# Nanobody edits against a plasmid protein from Enterobacterales

Target, a plasmid protein from Enterobacterales or possibly one domain of it: MKKVENSLLIMVAILILSGCKEEVKSYAWYSEHQEETYQTYKKCKEKGEGGNNCNNAYRAAVNFSNELLYPKEVSDKFTALLK

Starting nanobody, numbered sequentially rather than by an antibody scheme: QVQLVESGGGLVQPGGSLRLSCAASGFTLSSFHNYWVRQAPGKGPEWLSHMNSDGSYIKYTDSVKGRFTISRDNAKNTLYLQMNSLKPDDTAVYYCVADTYSGEFIYYWGQGTQVTVSS

Predicted structure:
């Protein structure tokens, strides 16, 4: 179920262009999907977007920047994103 | 309403000390993992210290180990960071964080408290 939900990102992009609202993913979901967190927050930051989905991605990105919890490869990547 | 409010920052000379406070309201701080994080202009966040919910586990990043001490007063619902032997590189805005690691995440970056160490 979770991994199948990631395959819907293309469908969500089409719906955004038609004015449909993107499915909001939880902080817990983003915490399990490191790459999707990175790409989602990067997009949110570039567009100046808010809302629950962007906030959840942001919160997970901040957590991944935590060198006390994650390997330096991960924490450095997200620390750079959050500059 | 859930809130974390940092205070105790200021201007200090190198080698000086400051004690930061983080008062929590609307929730019990010791039900969460607690952190201190700082961010200097043009840099990403630097996670300094971690205290787990019951206080039995404490960790520090290498740059502050031996100089900074995290503590919590559960009766006052307040987290502290004692900062000794301050260096110009410690200049930043300091934030406290409460985090559950799962489920609905309550996460506050208030306005923070500015610490400036003049060289």
């Amino acid at each position: 179920m979770k991994k199948v939900e990631n395959s819907l990102l293309i469908m969500v992009a089409i719906l955004i262009l038609s004015g449909c609202k993107e499915e909001v993913k939880s902080y817990a979901w983003y915490s399990e999907h490191q790459e999707e967190t990175y790409q989602t927050y990067k997009k949110c930051k570039e567009k100046g977007e808010g809302g629950n989905n962007c906030n959840n991605a942001y919160r997970a990105a901040v957590n991944f920047s935590n060198e006390l919890l994650y390997p330096k490869e991960v924490s450095d990547k997200f620390t750079a994103l959050l500059k | 309403q859930v809130q974390l409010v940092e205070s105790g920052g200021g201007l200090v000379q190198p080698g000086g000390s400051l004690r930061l406070s983080c008062a929590a309201s609307g929730f019990t701080l010791s039900s969460f993992h607690n952190y201190w994080v700082r961010q200097a202009p043009g840099k990403g966040p630097e996670w300094l210290s971690h205290m787990n919910s019951d206080g039995s586990y404490i960790k520090y990043t290498d740059s502050v180990k031996g100089r900074f001490t995290i503590s919590r007063d559960n009766a006052k619902n307040t987290l502290y960071l004692q900062m000794n032997s301050l260096k110009p590189d410690d200049t930043a805005v300091y934030y406290c964080v409460a985090d559950t690691y799962s489920g609905e995440f309550i996460y506050y970056w208030g306005q923070g408290t500015q610490v400036t160490v003049s060289s």

All structures and changes in binding described here were computed, and none was measured.

## CDR3 and its partner loops

The first step, Y101T in the binder's CDR3, left predicted affinity about level with the starting design, which remained the baseline. Y101 had rested against target L69, whereas the shorter threonine found no lasting partner. Binder F105 picked up a contact with target S31. The ring at 101 therefore appeared dispensable.

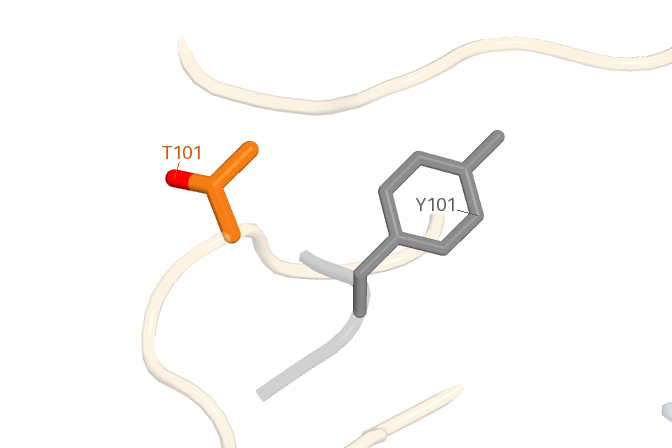
Y101T, with the old binder overlaid on the new pose and no target residue near enough to draw; in close-ups, old side chains are gray, new ones orange and target residues blue. Throughout, dashed lines are the polar contacts of just the one model drawn; the text counts only contacts that most of the models share.

Y107F, also in CDR3, lowered predicted affinity and was discarded. The tyrosine had lain against target R59, and with phenylalanine the complex could not be modelled reliably. Only a hydroxyl separates the two residues, suggesting that this polar group mattered, although it had made no evident hydrogen bond to the target.

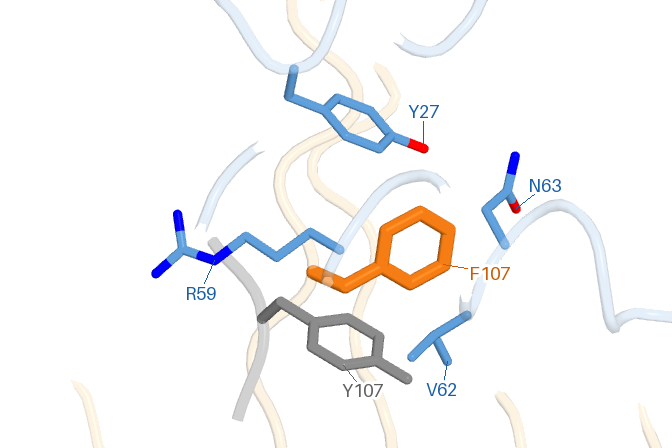
Y107F overlaid on the baseline pose, with target Y27, R59, V62 and N63.

Predicted affinity also fell with K59R in the binder's CDR2, so the lysine stayed. It had contacted target L68, presumably through its hydrocarbon stem, while the arginine variant had no dependable placement. Arginine retains the positive charge, so its broader tip may have been the difficulty.

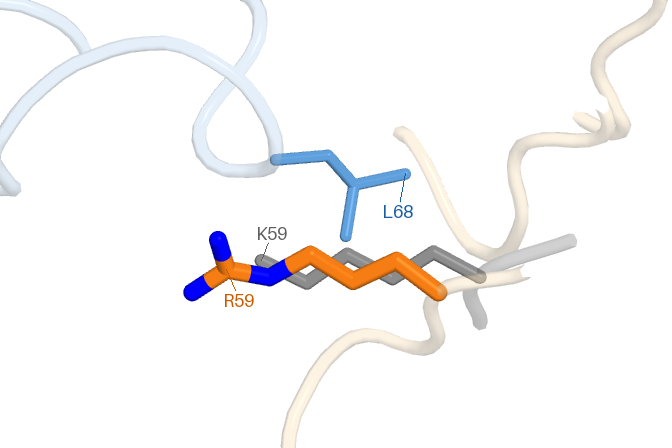
Binder edit K59R beside target L68.

With Y35D+F105L, predicted affinity fell and the pair was dropped. Binder Y35, in CDR1, had only grazed target N66 and L69. Binder F105 had leaned on target Y27 and hydrogen-bonded through its backbone to target R59. The variant lost both aromatic rings and its binding geometry became uncertain, but this step could not apportion the loss between the edits.

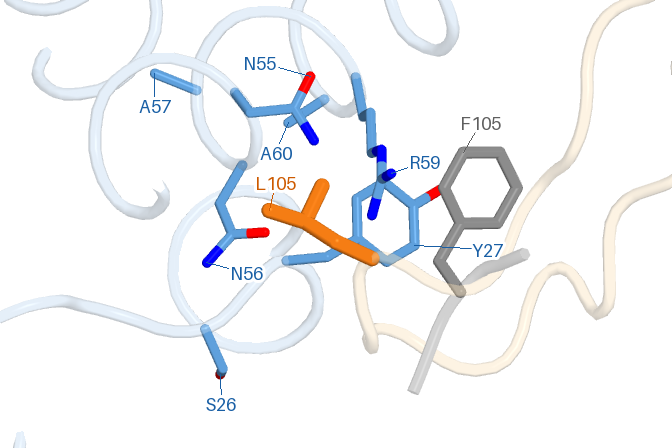
F105L overlaid on the baseline pose, with target residues including Y27, N56, R59 and A60.

D99L+Y107S, both in CDR3, made little difference to predicted affinity and was not adopted. D99 had brushed target Y27 and N63, and leucine kept only the faint N63 contact. S107 gave up tyrosine's contact with target R59 but sat against target Y27 and hydrogen-bonded to it, while binder F105 reached target S31. The result was consistent with a hydroxyl being useful at 107, though the edits could have offset each other.

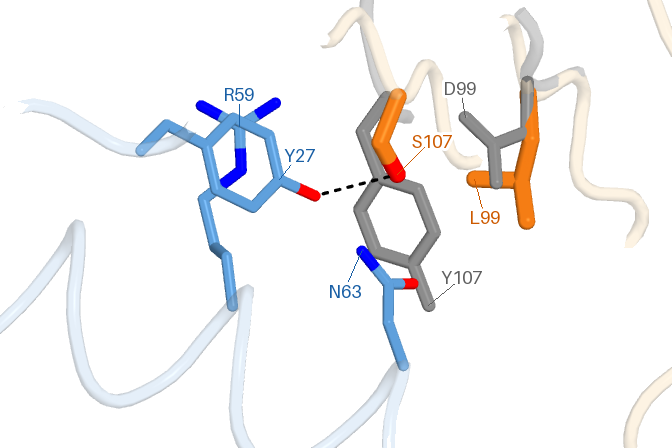
D99L+Y107S, with the old binder overlaid on the new pose and target Y27, R59 and N63 drawn.

F105H raised predicted affinity and became the baseline. Phenylalanine had contacted target Y27, with a backbone hydrogen bond to target R59. Histidine instead lay against target L69, and its backbone bonded to target Y27. Binder Y107 also switched from target R59 to N63. The smaller, more polar ring seemed to let CDR3 settle into a more favorable arrangement.

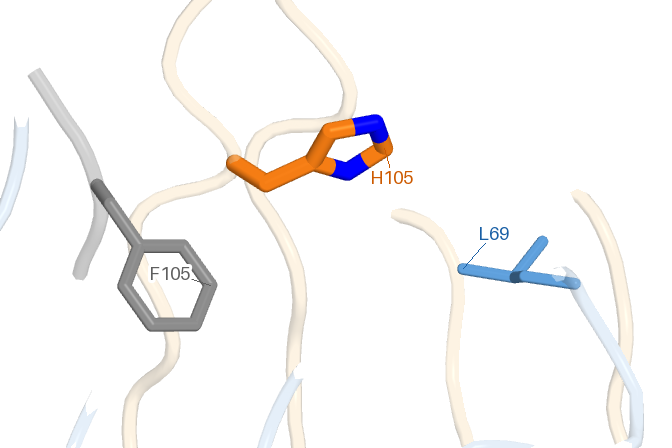
F105H beside target L69, with the old binder overlaid on the new pose.

## The target loop at N66, L68 and L69

Predicted affinity held roughly steady with Y35F, which was not kept. The tyrosine had skimmed target N66, L68 and L69, whereas phenylalanine made firmer contact with L69. The backbone hydrogen bond from binder H105 to target Y27 disappeared, perhaps cancelling that gain. The hydroxyl at 35 did not appear essential.

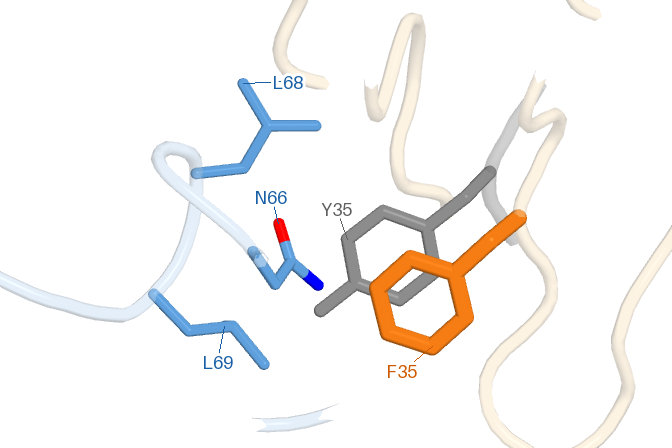
Y35F with target N66, L68 and L69.

Y101H likewise produced no clear change in predicted affinity, and the baseline stood. Histidine did not maintain tyrosine's contact with target L69. As with threonine, losing this contact carried no evident cost, suggesting that position 101 contributed little.

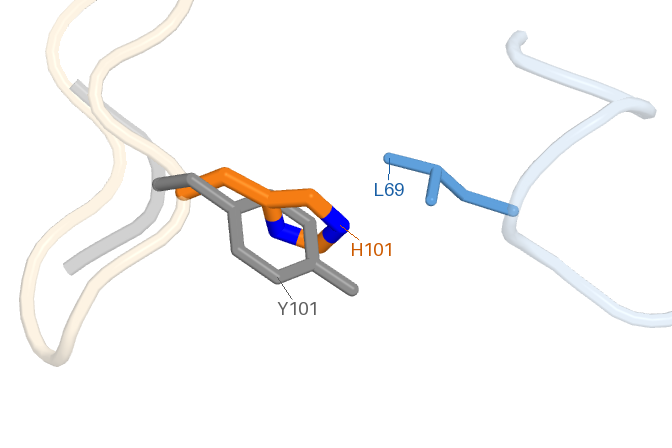
Y101H near target L69.

Y35W+H50M caused a large fall in predicted affinity and was rejected. Y35 had been in light contact with target N66, L68 and L69, and binder H50, in CDR2, had just reached L68. No trustworthy model of the complex emerged after both were replaced. Both positions faced the same stretch of the target, and this step alone could not separate their effects.

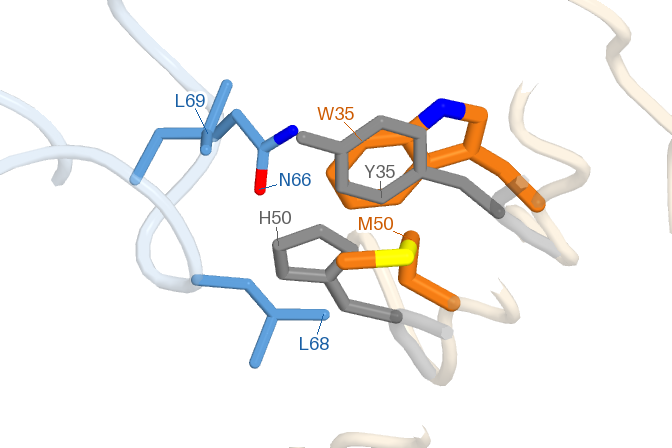
Y35W+H50M with target N66, L68 and L69.

Predicted affinity fell sharply with Y35K, which was also set aside. The ring that had grazed target N66, L68 and L69 gave way to a flexible, positively charged chain, and the binder's placement became uncertain. A charge is costly to shield from water beside leucines, which offer it no polar partner, and this may have explained the fall.

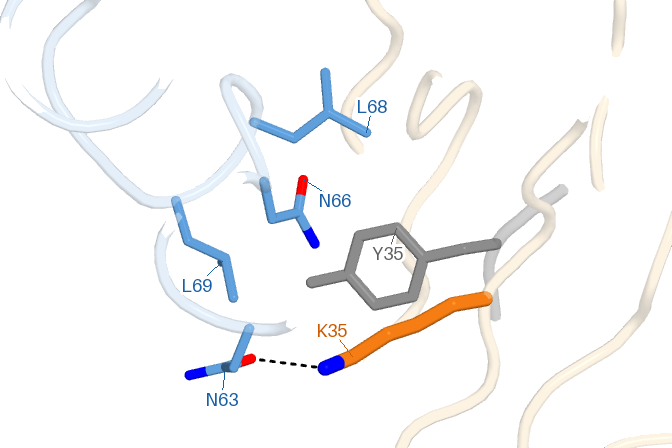
Y35K with target N63, N66, L68 and L69.

Y35D, now on its own, lowered predicted affinity steeply and was not retained. Aspartate offered little nonpolar surface in place of the tyrosine beside target N66, L68 and L69, and again the complex could not be modelled with confidence. Together with the lysine result, this suggested that the site tolerated neither sign of charge.

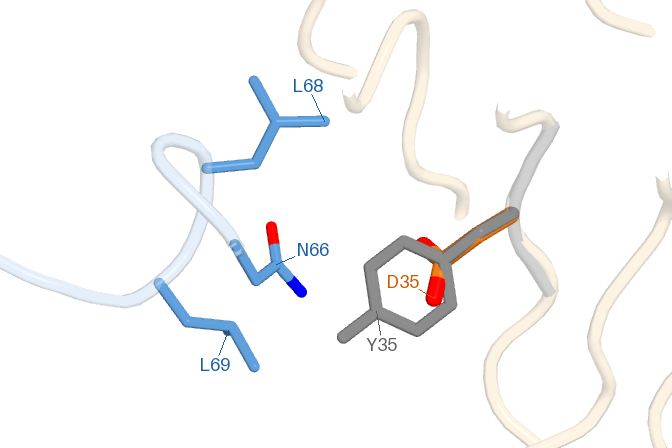
Y35D overlaid on the baseline pose, with target N66, L68 and L69.

With Y35A, predicted affinity fell and the baseline was unchanged. Alanine lost the tyrosine's light contacts with the target loop. Binder H50 came against target L69, while framework residue W47 lost its contact with target L68. The fall was smaller than with either charged residue, implying that leaving this space empty cost less than placing a charge in it.

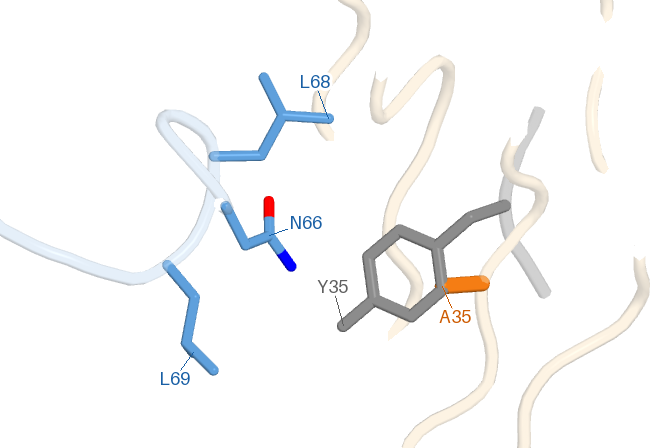
Y35A with target N66, L68 and L69.

Y35W alone raised predicted affinity substantially and joined F105H in the baseline. Where tyrosine had only grazed target N66, L68 and L69, the larger indole fitted closely against them, probably filling space that had been poorly occupied. Binder E104 gained a contact with target Y27, and binder Y107 formed a hydrogen bond to target N63, although binder W47 lost its contact with L68. The earlier fall with Y35W+H50M thus pointed to H50M, either by itself or in combination with tryptophan.

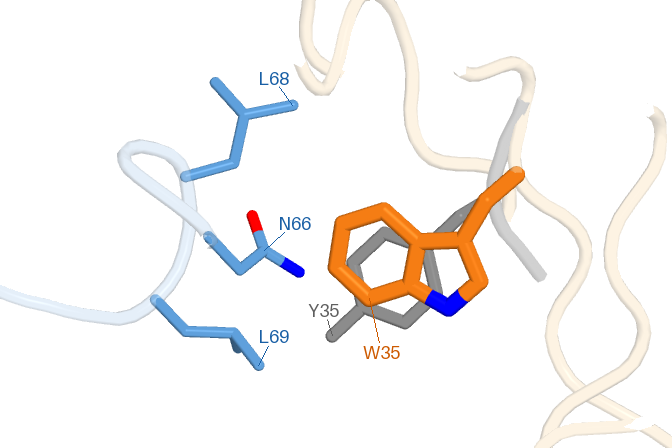
Y35W with target N66, L68 and L69.

## Contacts around target L69 and the Y27 helix

D99M brought a large fall in predicted affinity and was discarded. Aspartate had no persistent target contact in this baseline, whereas methionine reached target L69. That new contact came with the loss of binder Y101's contact with L69, binder E104's contact with target Y27, and binder H105's backbone hydrogen bond to Y27. Leucine had been tolerated here alongside Y107S in the starting design, so the likelier cause was methionine's longer reach disturbing CDR3, rather than the loss of charge itself.

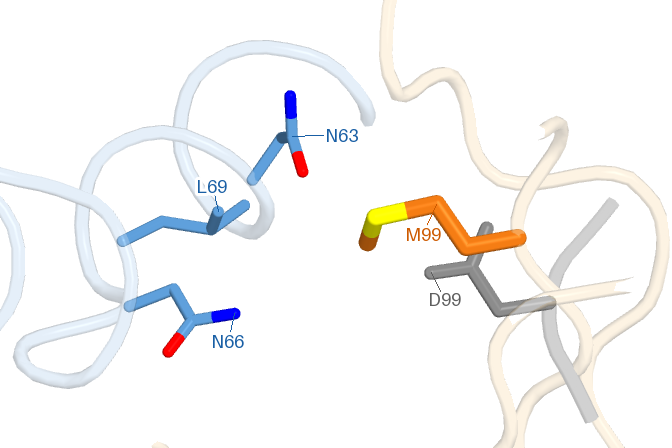
D99M with target N63, N66 and L69.

Predicted affinity fell heavily with W35V+K59L, and neither edit was carried forward. Binder W35 had covered target N66, L68 and L69, and binder K59 had flanked L68. With shorter hydrophobic side chains at both positions, no reliable binding geometry was found. Reduced coverage of the loop was a plausible cause, but the share of each edit was unknown.

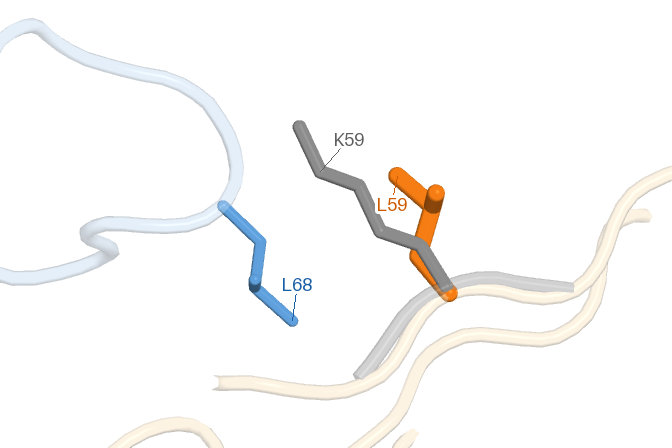
Binder edit K59L overlaid on the baseline pose, beside target L68.

K59F also lowered predicted affinity markedly, and lysine was retained. A phenyl ring might be expected to suit target L68, which the lysine had contacted, yet the variant could not be placed dependably. Taken with the arginine and leucine variants, this suggested a preference for a slender, unbranched chain with a charged tip, though the contacts did not establish why.

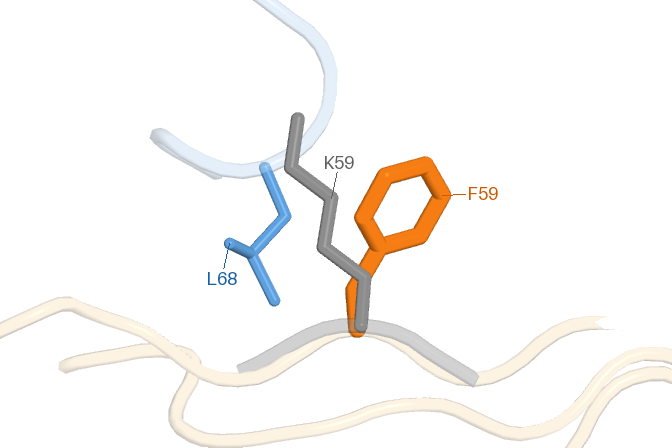
Binder edit K59F overlaid on the baseline pose, beside target L68.

W35M+Y107V sent predicted affinity far below the baseline and was dropped. Methionine kept none of tryptophan's contacts with target N66, L68 and L69. Valine, which has no hydroxyl, lost tyrosine's contact and hydrogen bond with target N63 and lay against target Y27 instead. The binder shifted: its E104 left Y27, and its H105 exchanged the L69 contact and the backbone bond to Y27 for simple contact with Y27. Either edit, or both, could have driven the change.

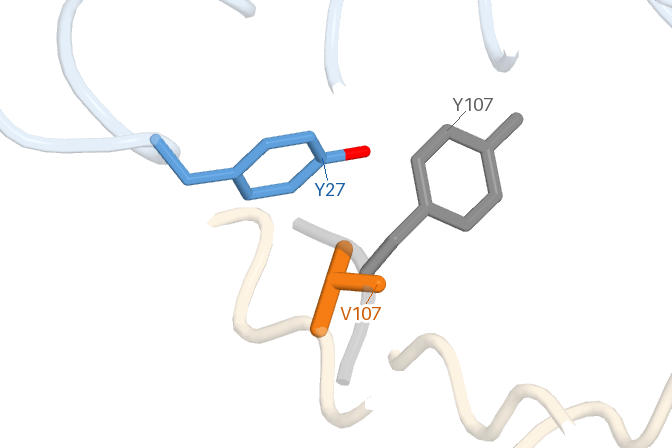
Y107V beside target Y27, with the old binder overlaid on the new pose.

Y101F left predicted affinity essentially unchanged and was not adopted. Phenylalanine rested against target L69 just as tyrosine had, indicating that the contact did not need the hydroxyl. This agreed with the earlier tolerance of threonine and histidine.

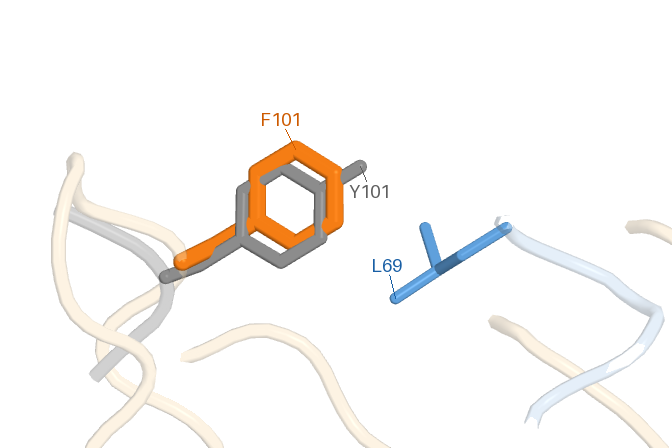
Y101F beside target L69.

Predicted affinity rose with G103K+E104I, and this CDR3 pair entered the baseline. G103 had made no lasting target contact, whereas lysine formed a salt bridge with target E32. E104 had contacted only target Y27, while isoleucine spread across Y27, A28, S31 and E32 on the same helix. Binder I106 also gained a contact with Y27. The pair replaced a negative charge near E32 with a positive one and added nonpolar surface, either of which could have helped, but neither edit was tested alone.

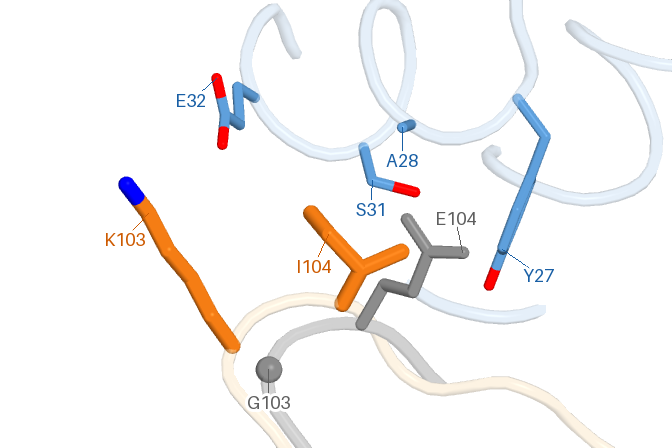
G103K+E104I with target Y27, A28, S31 and E32.

## The assembled interface

The best design carried Y35W+G103K+E104I+F105H. Its predicted affinity was far above that of the starting nanobody, and its interface was modelled with confidence.

Final sequence: QVQLVESGGGLVQPGGSLRLSCAASGFTLSSFHNWWVRQAPGKGPEWLSHMNSDGSYIKYTDSVKGRFTISRDNAKNTLYLQMNSLKPDDTAVYYCVADTYSKIHIYYWGQGTQVTVSS

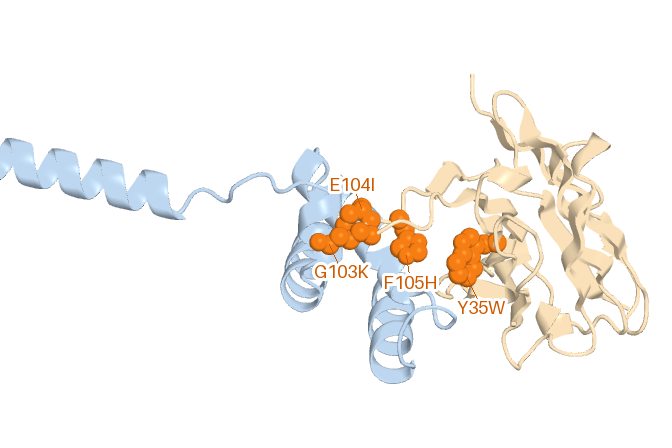
The whole final complex, with the target in pale blue, the binder in pale orange and the side chains that differ from the start as orange spheres.

## What the predictions favored against this target

At the target loop containing N66, L68 and L69, the predictions favored a large aromatic side chain at binder position 35. Tryptophan did best, tyrosine and phenylalanine were comparable, alanine was poorer, and lysine and aspartate were much poorer. Beside target L68, they favored keeping binder K59 and H50. Binder position 101 touched L69 but accepted every replacement tried.

Along the target helix bearing Y27 and E32, the predictions favored a positive side chain at binder 103 together with a branched hydrophobic one at 104, supported by I106 against Y27. Histidine was preferred to phenylalanine at binder 105, where it contacted target L69 and its backbone bonded to Y27. A hydroxyl-bearing residue appeared to suit binder 107, whose tyrosine hydrogen-bonded to target N63.

The binder's framework supplied the rest of the modelled interface. W47 lay against target V62 and N66 and hydrogen-bonded to S65, W109 contacted target V62, T61 hydrogen-bonded to target E67, and P45 met target L82. These positions were never edited, so their preferences remained untested.

The predictions argued against charge or a very small side chain at binder 35, arginine or phenylalanine at 59, methionine at 50 alongside W35, and phenylalanine at 107. They also disfavored methionine at 99, where an added contact with the target came at the expense of the surrounding CDR3 contacts.